Designing a minibinder for a Rhodococcus S4 domain protein

An exposed strand poses a double chemical problem. Its backbone offers hydrogen bonds that water already satisfies, so a binder must replace them in good alignment while also fitting the side chains alongside. At this site on the RNA-binding S4 domain-containing protein from Rhodococcus, the surface mixes valines, methionine and glycines with polar and charged groups.

Target sequence: MEALVRDSLFGFLQESGLAGSGGEAAALLMEGLVRVDHRRVRSPRTPLRVGDVVSVAGTRSMAVFGVSPGGVRPVL

Starting minibinder, 88 residues: SVDELLEEIVRRLARAMREVAREPRPLSRREIEEIARRHLERAIGAFEELARRGYRVRITIRVGEPPYVNSGGRPIRPFVAKLELIPA

Folding the sequences together gives this model.
């Protein structure tokens, strides 16, 4: 299952703790320090797929995007 | 190299995340951790080699809030499996 969400990378940088704030996430992207699957990425709206690896150049911290099927709608 | 060892571990973690995504129901954090553990056991040699080189690997799983919707309109719950290399 793939998950594509608007602003996925920007939110993911913050949720993962790779960036401590939205401002830091924006700065990392603008400086060209963010990589998805080892490819440099600058768009905060870069979509993520399950299993994508996000990293920040110059660190040895990485985060892997995952999803669990969620949300329960009542069946009527 | 240290980077190659980390890459092996992160590939196993990515495989675990894909297994989690294929489950037909929401999984708890504990259930996600168990799946991750099974996959990471196959990379135990990489963990041992990093330890010989003076490093430990910390893996932390955080479940995202709130549920998001994928491109097909299905509700999803994103989560993060963070990997950090720390001195032993």
């Amino acid at each position: 299952m793939e998950a594509l969400v608007r602003d996925s990378l920007f939110g993911f940088l913050q949720e993962s703790g790779l960036a401590g704030s939205g401002g830091e996430a924006a700065a990392l992207l603008m400086e060209g320090l963010v990589r998805v699957d080892h490819r440099r990425v600058r768009s905060p709206r870069t979509p993520l797929r399950v299993g994508d690896v996000v990293s920040v150049a110059g660190t040895r911290s990485m985060a892997v995007f995952g999803v669990s099927p969620g949300g329960v709608r009542p069946v009527l | 190299s240290v980077d190659e060892l980390l890459e092996e571990i992160v590939r196993r973690l990515a495989r675990a995340m894909r297994e989690v995504a294929r489950e037909p129901r929401p999984l708890s954090r504990r259930e996600i951790e168990e799946i991750a553990r099974r996959h990471l056991e196959r990379a135990i040699g990489a963990f041992e080699e990093l330890a010989r080189r003076g490093y430990r690997v910390r893996i932390t799983i955080r479940v995202g809030e709130p549920p998001y919707v994928n491109s097909g309109g299905r509700p999803i719950r994103p989560f993060v499996a963070k990997l950090e290399l720390i001195p032993a």

In the starting design, the binder's third strand pairs with the target backbone from Arg60 to Gly70, while its first helix lies against target Val50, Val53, Met62 and Val64. All structures and binding effects described here are computed predictions, and none is an experimental measurement.

Each trial is compared with the working design, the best variant so far, and its swaps are carried forward only if they improve predicted binding. Residues belong to the binder unless marked as the target's.

1. Q: What happens with Glu23Leu and Leu27Pro, in the loop after the first helix? A: Predicted binding is about the same. Position 23 only grazes target Pro69, whether charged or nonpolar. Leu27 makes a backbone hydrogen bond to target Ser68, whereas proline, which has no amide hydrogen, simply rests against that serine. The starting sequence remains the working design.

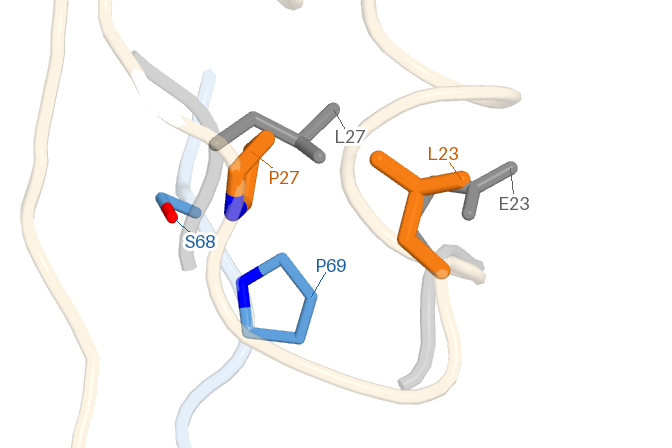
Leu27Pro and Glu23Leu near target Ser68 and Pro69, with old side chains gray, new ones orange and target residues blue. These views use one predicted model apiece and draw its polar contacts as dashes; the text counts only contacts that most of the models share.

2. Q: How do Arg74Tyr and Ala81Phe fare in the third strand? A: The variant is predicted to bind more weakly. Position 74 has no lasting target contact in either form. Phe81 keeps the backbone hydrogen bond to target Val64, but Leu13 loses contact with that valine, Leu6 with target Arg60, and Val80 with target Glu15. The ring may crowd the neighbouring helix, although its effect is not isolated.

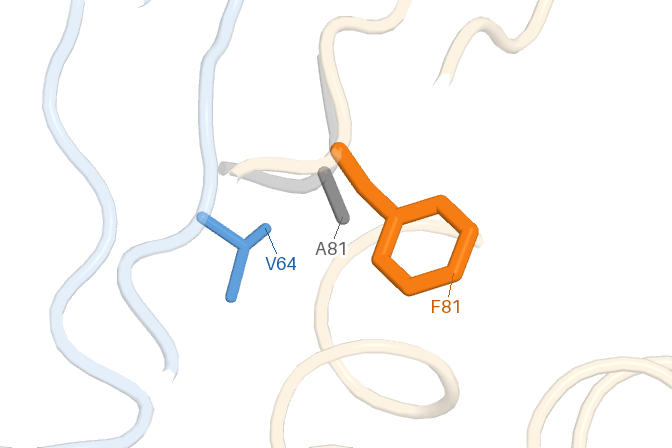
Ala81Phe beside target Val64.

3. Q: What about Pro78Gly and Ala81Val in the same strand? A: Predicted binding hardly changes. Pro78 lies against target Phe65, which glycine only brushes, and Tyr68 now reaches that ring. Val81 preserves the backbone bond to target Val64, though Leu13 again loses its contact there. A modestly larger side chain at 81 seems tolerable in this combination.

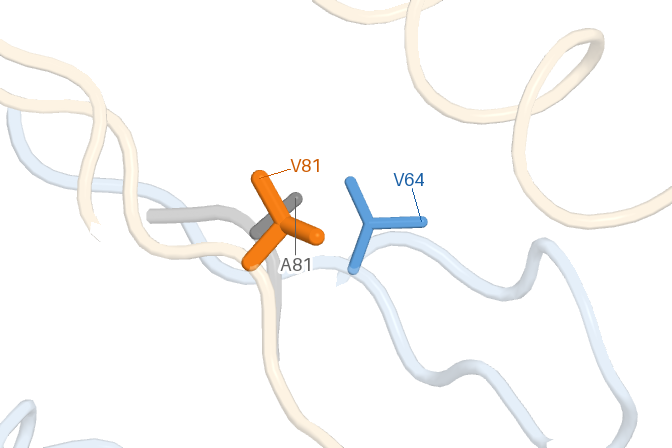
Ala81Val beside target Val64.

4. Q: What follows from the third-strand swaps Pro75Thr and Phe79Lys? A: They are predicted to diminish binding. Thr75 loses the backbone hydrogen bond to target Gly70, and Leu27 loses its bond to target Ser68. Lys79 retains phenylalanine's contacts with target Gly66 and Val67 and adds target Ser68. A loosened strand end or a charge beside nonpolar surface could each be responsible.

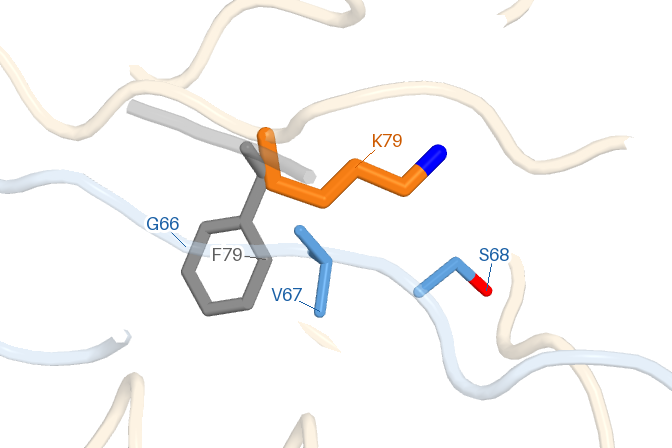
Phe79Lys with target Gly66, Val67 and Ser68.

5. Q: How does the design respond to Asp3Glu in the first helix and Pro75Leu in the third strand? A: It is predicted to bind about as tightly as before. Despite keeping the charge, Glu3 loses the salt bridge to target Arg60. Leu75 keeps the backbone bond to target Gly70 and also nestles against target Gly70 and Gly71. The loss and gain may offset each other.

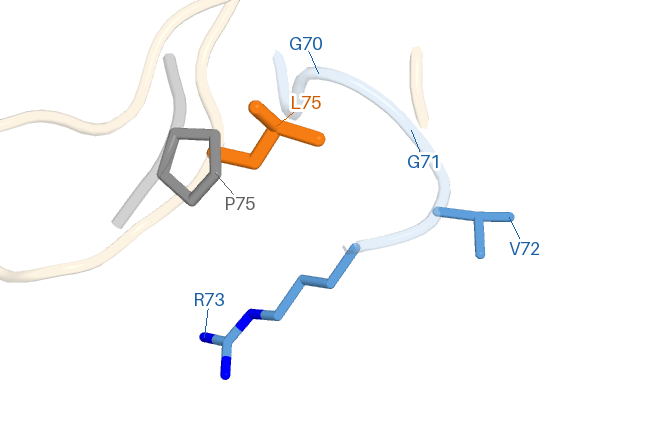
Pro75Leu with target Gly70, Gly71, Val72 and Arg73.

6. Q: What do Val2Ile, at the start of the first helix, and Arg77Phe, in the third strand, do? A: They leave predicted binding much as it is. Ile2 gives up valine's contact with target Arg60. Phe77 maintains the backbone bond to target Ser68 and meets target Gly71. Elsewhere, contacts form with target Val72, while Leu27 and Arg62 lose their hydrogen bonds to the target.

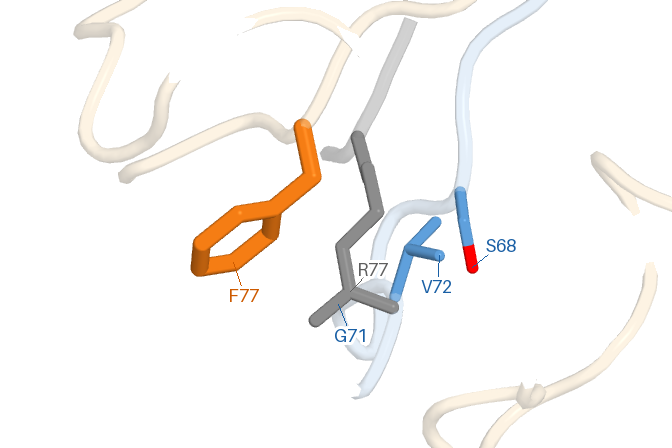
Arg77Phe with target Ser68, Gly71 and Val72.

7. Q: What if Met17Ala in the first helix accompanies Pro75Leu? A: The variant is predicted to bind more tightly and becomes the working design. Met17 lies against target Val64 and Gly66, which the shorter alanine only skims. Leu75 preserves the backbone bond to target Gly70. Tyr68 gains contact with target Arg6, but Leu13 and Arg18 lose contacts, so added contact is no obvious explanation. Removing methionine may ease crowding, though neither swap is tested alone.

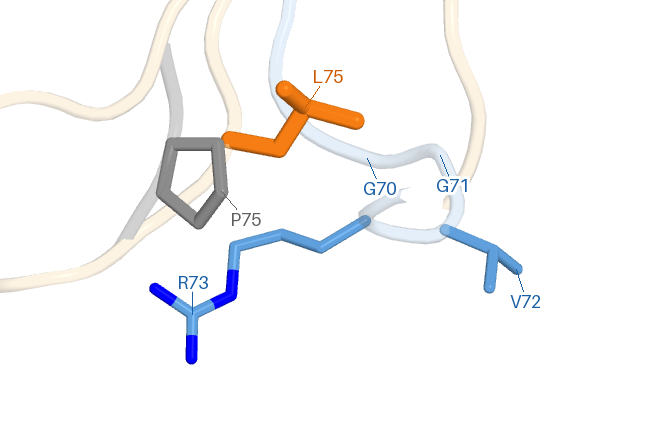
Pro75Leu alongside target Gly70 through Arg73.

8. Q: How do Arg77Phe and Leu85Pro, toward opposite ends of the third strand, compare? A: Predicted binding stays level. Phe77 retains the backbone bond to target Ser68. Pro85 still touches target Arg60 but loses leucine's backbone hydrogen bond to it, consistent with proline's missing amide hydrogen. A new hydrogen bond from Tyr55 to that arginine may compensate.

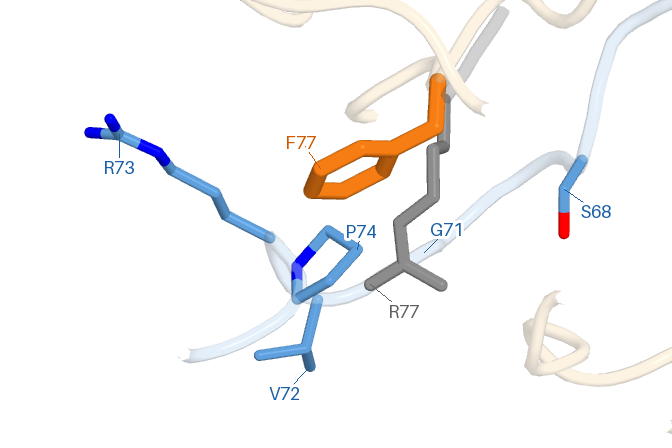
Arg77Phe with target Ser68 and Gly71 through Pro74.

9. Q: And if Arg77Phe is paired with the loop swap Gly64Ala? A: No clear change in binding is predicted. Alanine adds a methyl group and meets target Glu15, where glycine has no steady contact. Position 77 keeps its bond to target Ser68, which uses backbone atoms and needs no arginine side chain. An added contact does not guarantee a predicted gain.

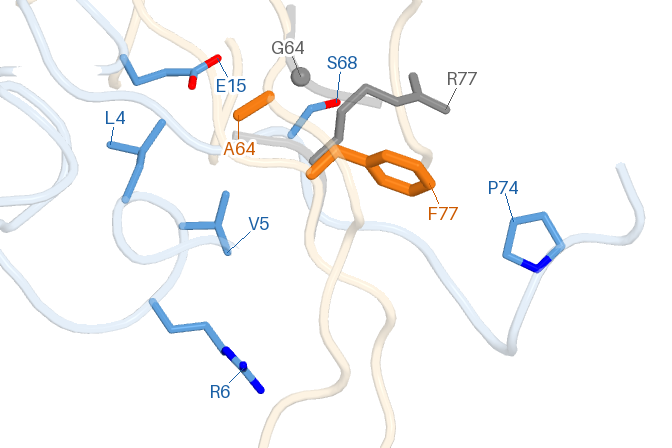
Arg77Phe and Gly64Ala with target residues including Glu15 and Ser68.

10. Q: What comes of Ala14Tyr in the first helix and Ala81Trp in the third strand? A: This pair is predicted to diminish binding. Tyr14 sits against target Gly51, as alanine does. Trp81 keeps the backbone bond to target Val64 and also presses against it. Glu7 loses its hydrogen bond to target His38, and the Lys82 bond shifts from target Ser16 to target Gly17. Either ring may be too bulky for a position that holds alanine.

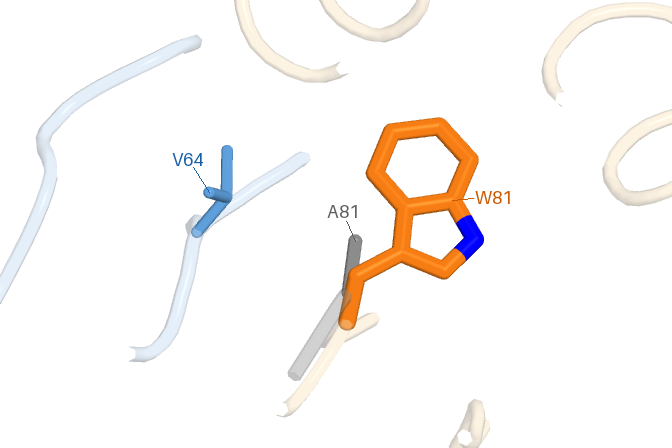
Ala81Trp beside target Val64.

11. Q: What is the effect of Ala81Thr and Lys82Asp, neighbours in the third strand? A: The design is predicted to bind more weakly. Thr81 remains paired with target Val64 but brings a hydroxyl near nonpolar surface. Lys82 hydrogen-bonds to the backbone of target Ser16, whereas the short aspartate, whose side chain cannot donate such a bond, scarcely reaches it. Either polar group may be poorly accommodated.

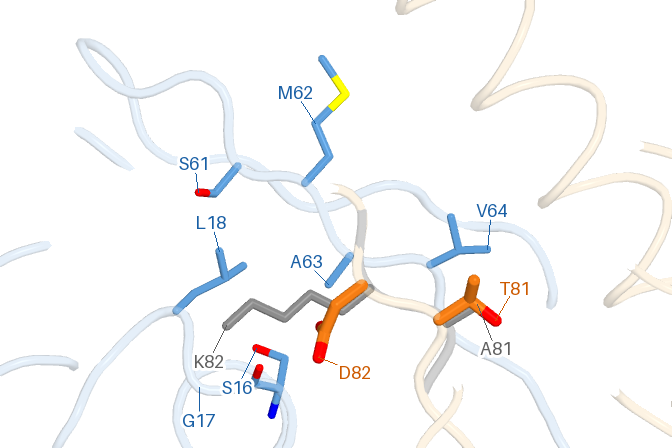
Lys82Asp and Ala81Thr with target residues including Ser16, Met62, Ala63 and Val64.

12. Q: How do Val10Thr in the first helix and Glu84Asp in the third strand fare? A: Predicted binding is essentially unchanged. Threonine resembles valine in shape and keeps its contacts with target Val53 and Met62. Asp84 hydrogen-bonds to target Ser61, which glutamate only brushes, while Lys82 loses its bond to target Ser16. These polar changes may roughly cancel.

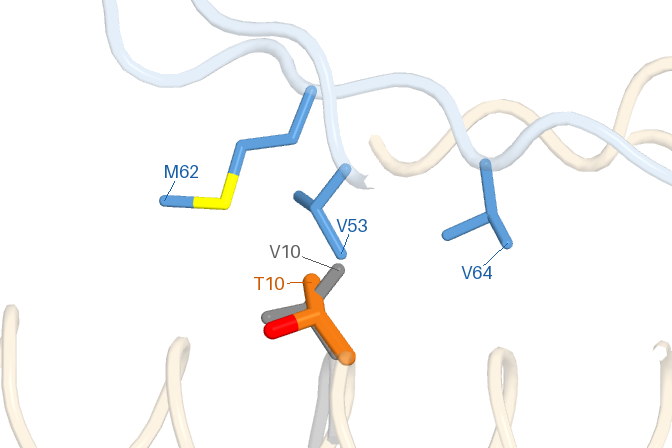
Val10Thr with target Val53, Met62 and Val64.

13. Q: What happens when Glu7Trp and Glu84His remove negative charge from the helix and strand? A: The variant is predicted to bind about equally well. Trp7 trades a hydrogen bond to target His38 for broad contact with target Asp37, His38, Val53 and Met62. His84 gains a hydrogen bond to target Ser61. Asp3 and Leu6, however, disengage from target Arg60, perhaps offsetting those additions.

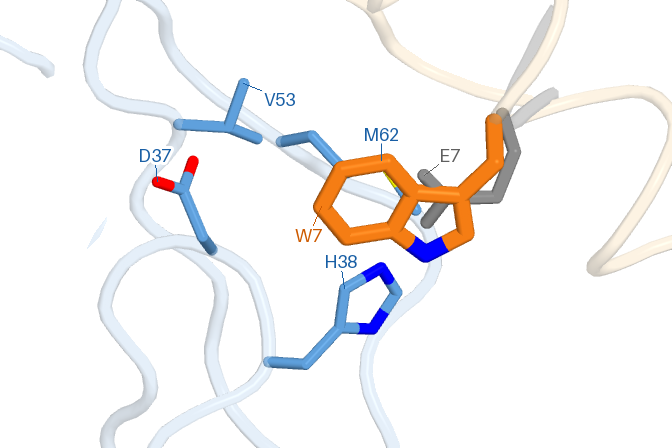
Glu7Trp with target Asp37, His38, Val53 and Met62.

14. Q: What about Glu23Trp in the loop and Arg62Met in the first strand? A: Predicted binding holds steady. Even tryptophan at 23 only grazes target Pro69. Met62 gives up arginine's salt bridge to target Glu15 and its hydrogen bond to that residue's backbone, leaning on target Ser16 instead. Those polar links appear replaceable, possibly because water competes for them.

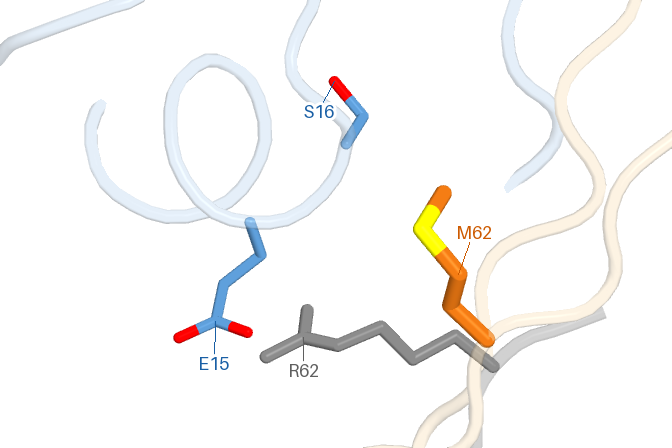
Arg62Met with target Glu15 and Ser16.

15. Q: What do Leu13Met in the first helix and Lys82Leu in the third strand do? A: They are predicted to boost binding, and both enter the working design. Flexible Met13 settles against target Val64, which leucine hardly reaches. Leu82 exchanges the hydrogen bond to target Ser16 for nonpolar contact with target Leu18, and Tyr55 gains a bond to target Arg60. Better burial of nonpolar surface is a plausible reason, with the credit belonging to the pair.

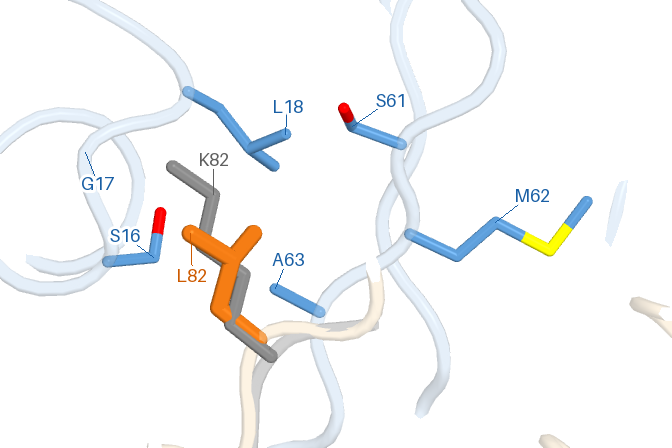
Lys82Leu with target residues including Ser16, Gly17 and Leu18.

16. Q: How does this working design respond to the strand swaps Arg62Lys and Arg77Phe? A: Little difference in binding is predicted. Lysine, like arginine, donates a hydrogen bond to the backbone of target Glu15. Phe77 keeps its backbone bond to target Ser68 and also rests against it, while Leu75 no longer lies closely against target Gly70. In none of these pairings does Arg77Phe bring a predicted gain.

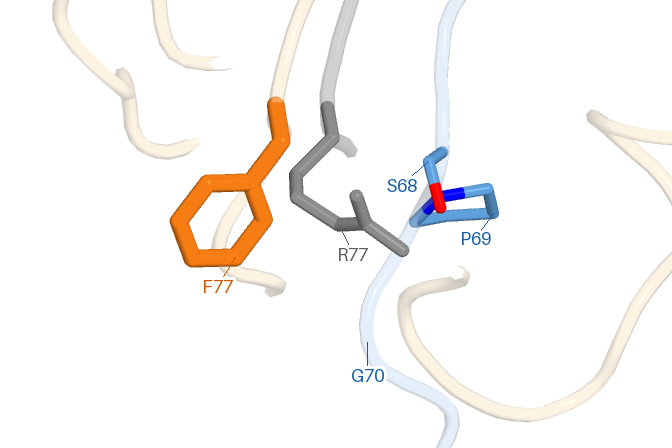
Arg77Phe with target Ser68, Pro69 and Gly70.

17. Q: What follows from Glu7Tyr in the first helix and Ile76Leu in the third strand? A: Predicted binding is comparable to that of the working design. Tyr7 replaces the hydrogen bond to target His38 with surface contact and stays against target Met62. Leu76 meets target Val67 just as isoleucine does, suggesting that either branching pattern fits.

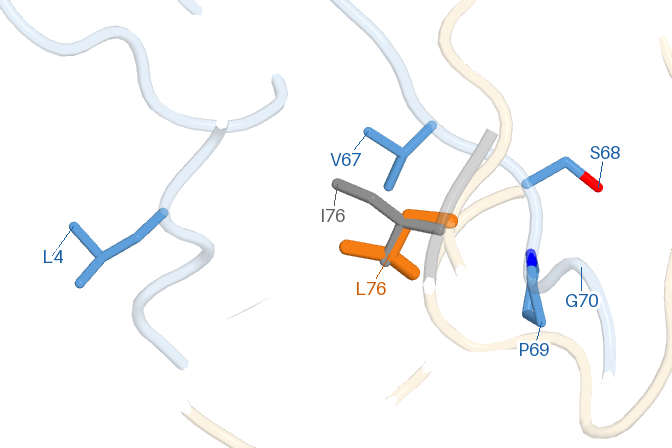
Ile76Leu with target Leu4 and Val67 through Gly70.

18. Q: What if Leu6Phe adds a ring to the first helix while Phe79Val removes one from the third strand? A: The variant is predicted to bind more tightly, and both swaps are carried forward. Phe6 covers target Arg60 and Met62, where leucine only brushes the arginine. Val79 keeps the backbone bond to target Gly66 and the contacts with target Gly66 and Val67, adding target Ser68. Arg77 gains a hydrogen bond to that serine, while Glu7 loses its bond to target His38. Fuller helix contact and valine's preference for strands may both contribute.

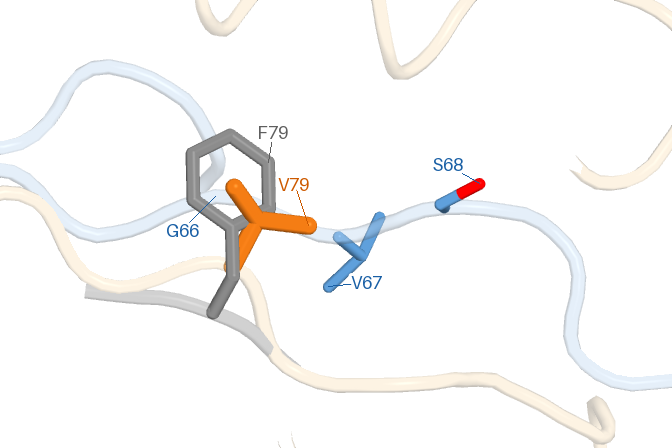
Phe79Val with target Gly66, Val67 and Ser68.

19. Q: How do Glu23Gln in the loop and Leu75Met in the third strand compare? A: Predicted binding is about the same, so the working design stands. Gln23 remains at the fringe of target Pro69. Met75 keeps the backbone bond and close contact with target Gly70 but loses target Gly71, and Arg77 loses its added hydrogen bond to target Ser68.

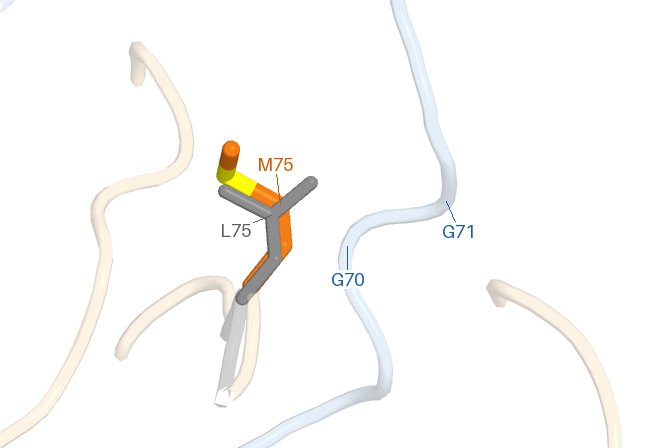
Leu75Met with target Gly70 and Gly71.

The best design overall comes from trial 18 and carries Leu6Phe, Leu13Met, Met17Ala, Pro75Leu, Phe79Val and Lys82Leu. It is predicted to bind far more tightly than the starting design, and its interface is modelled with confidence.

Final sequence: SVDELFEEIVRRMARAAREVAREPRPLSRREIEEIARRHLERAIGAFEELARRGYRVRITIRVGEPPYVNSGGRLIRPVVALLELIPA

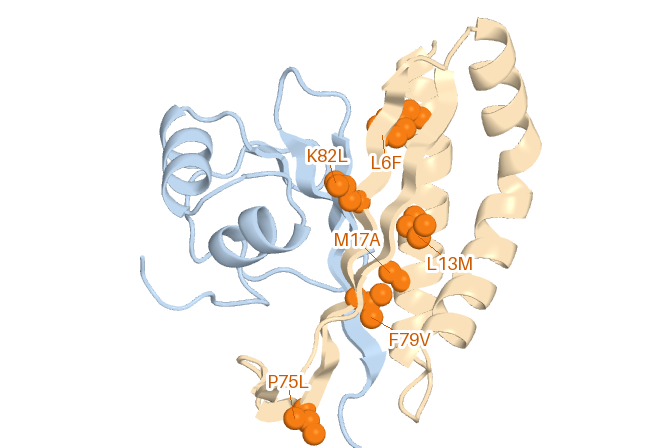
The whole final complex, with the target pale blue, the binder pale orange and side chains that differ from the start as orange spheres.

The predictions favor a binder that pairs a strand with the target's edge and covers the adjacent surface with well-sized nonpolar side chains. Binder positions 75, 77, 79, 81, 83 and 85 carry the backbone pairing, with target Gly70, Ser68, Gly66, Val64, Met62 and Arg60 respectively. Along this strand, the favored combination has leucine or methionine at 75, valine at 79, a small residue at 81 and leucine at 82 facing target Leu18. On the helix, it has an aromatic ring at 6 over target Arg60 and Met62, a valine-shaped residue at 10, methionine at 13 against target Val64, and alanines at 14 and 17.

The predictions argue against aromatic bulk at 14 or 81, threonine at 75 or 81, lysine at 79 and aspartate at 82. The swaps tried at 7, 23, 62, 77 and 84 make little predicted difference. Because every trial changes two residues, these preferences are inferences from pairs, best supported in the combinations shown.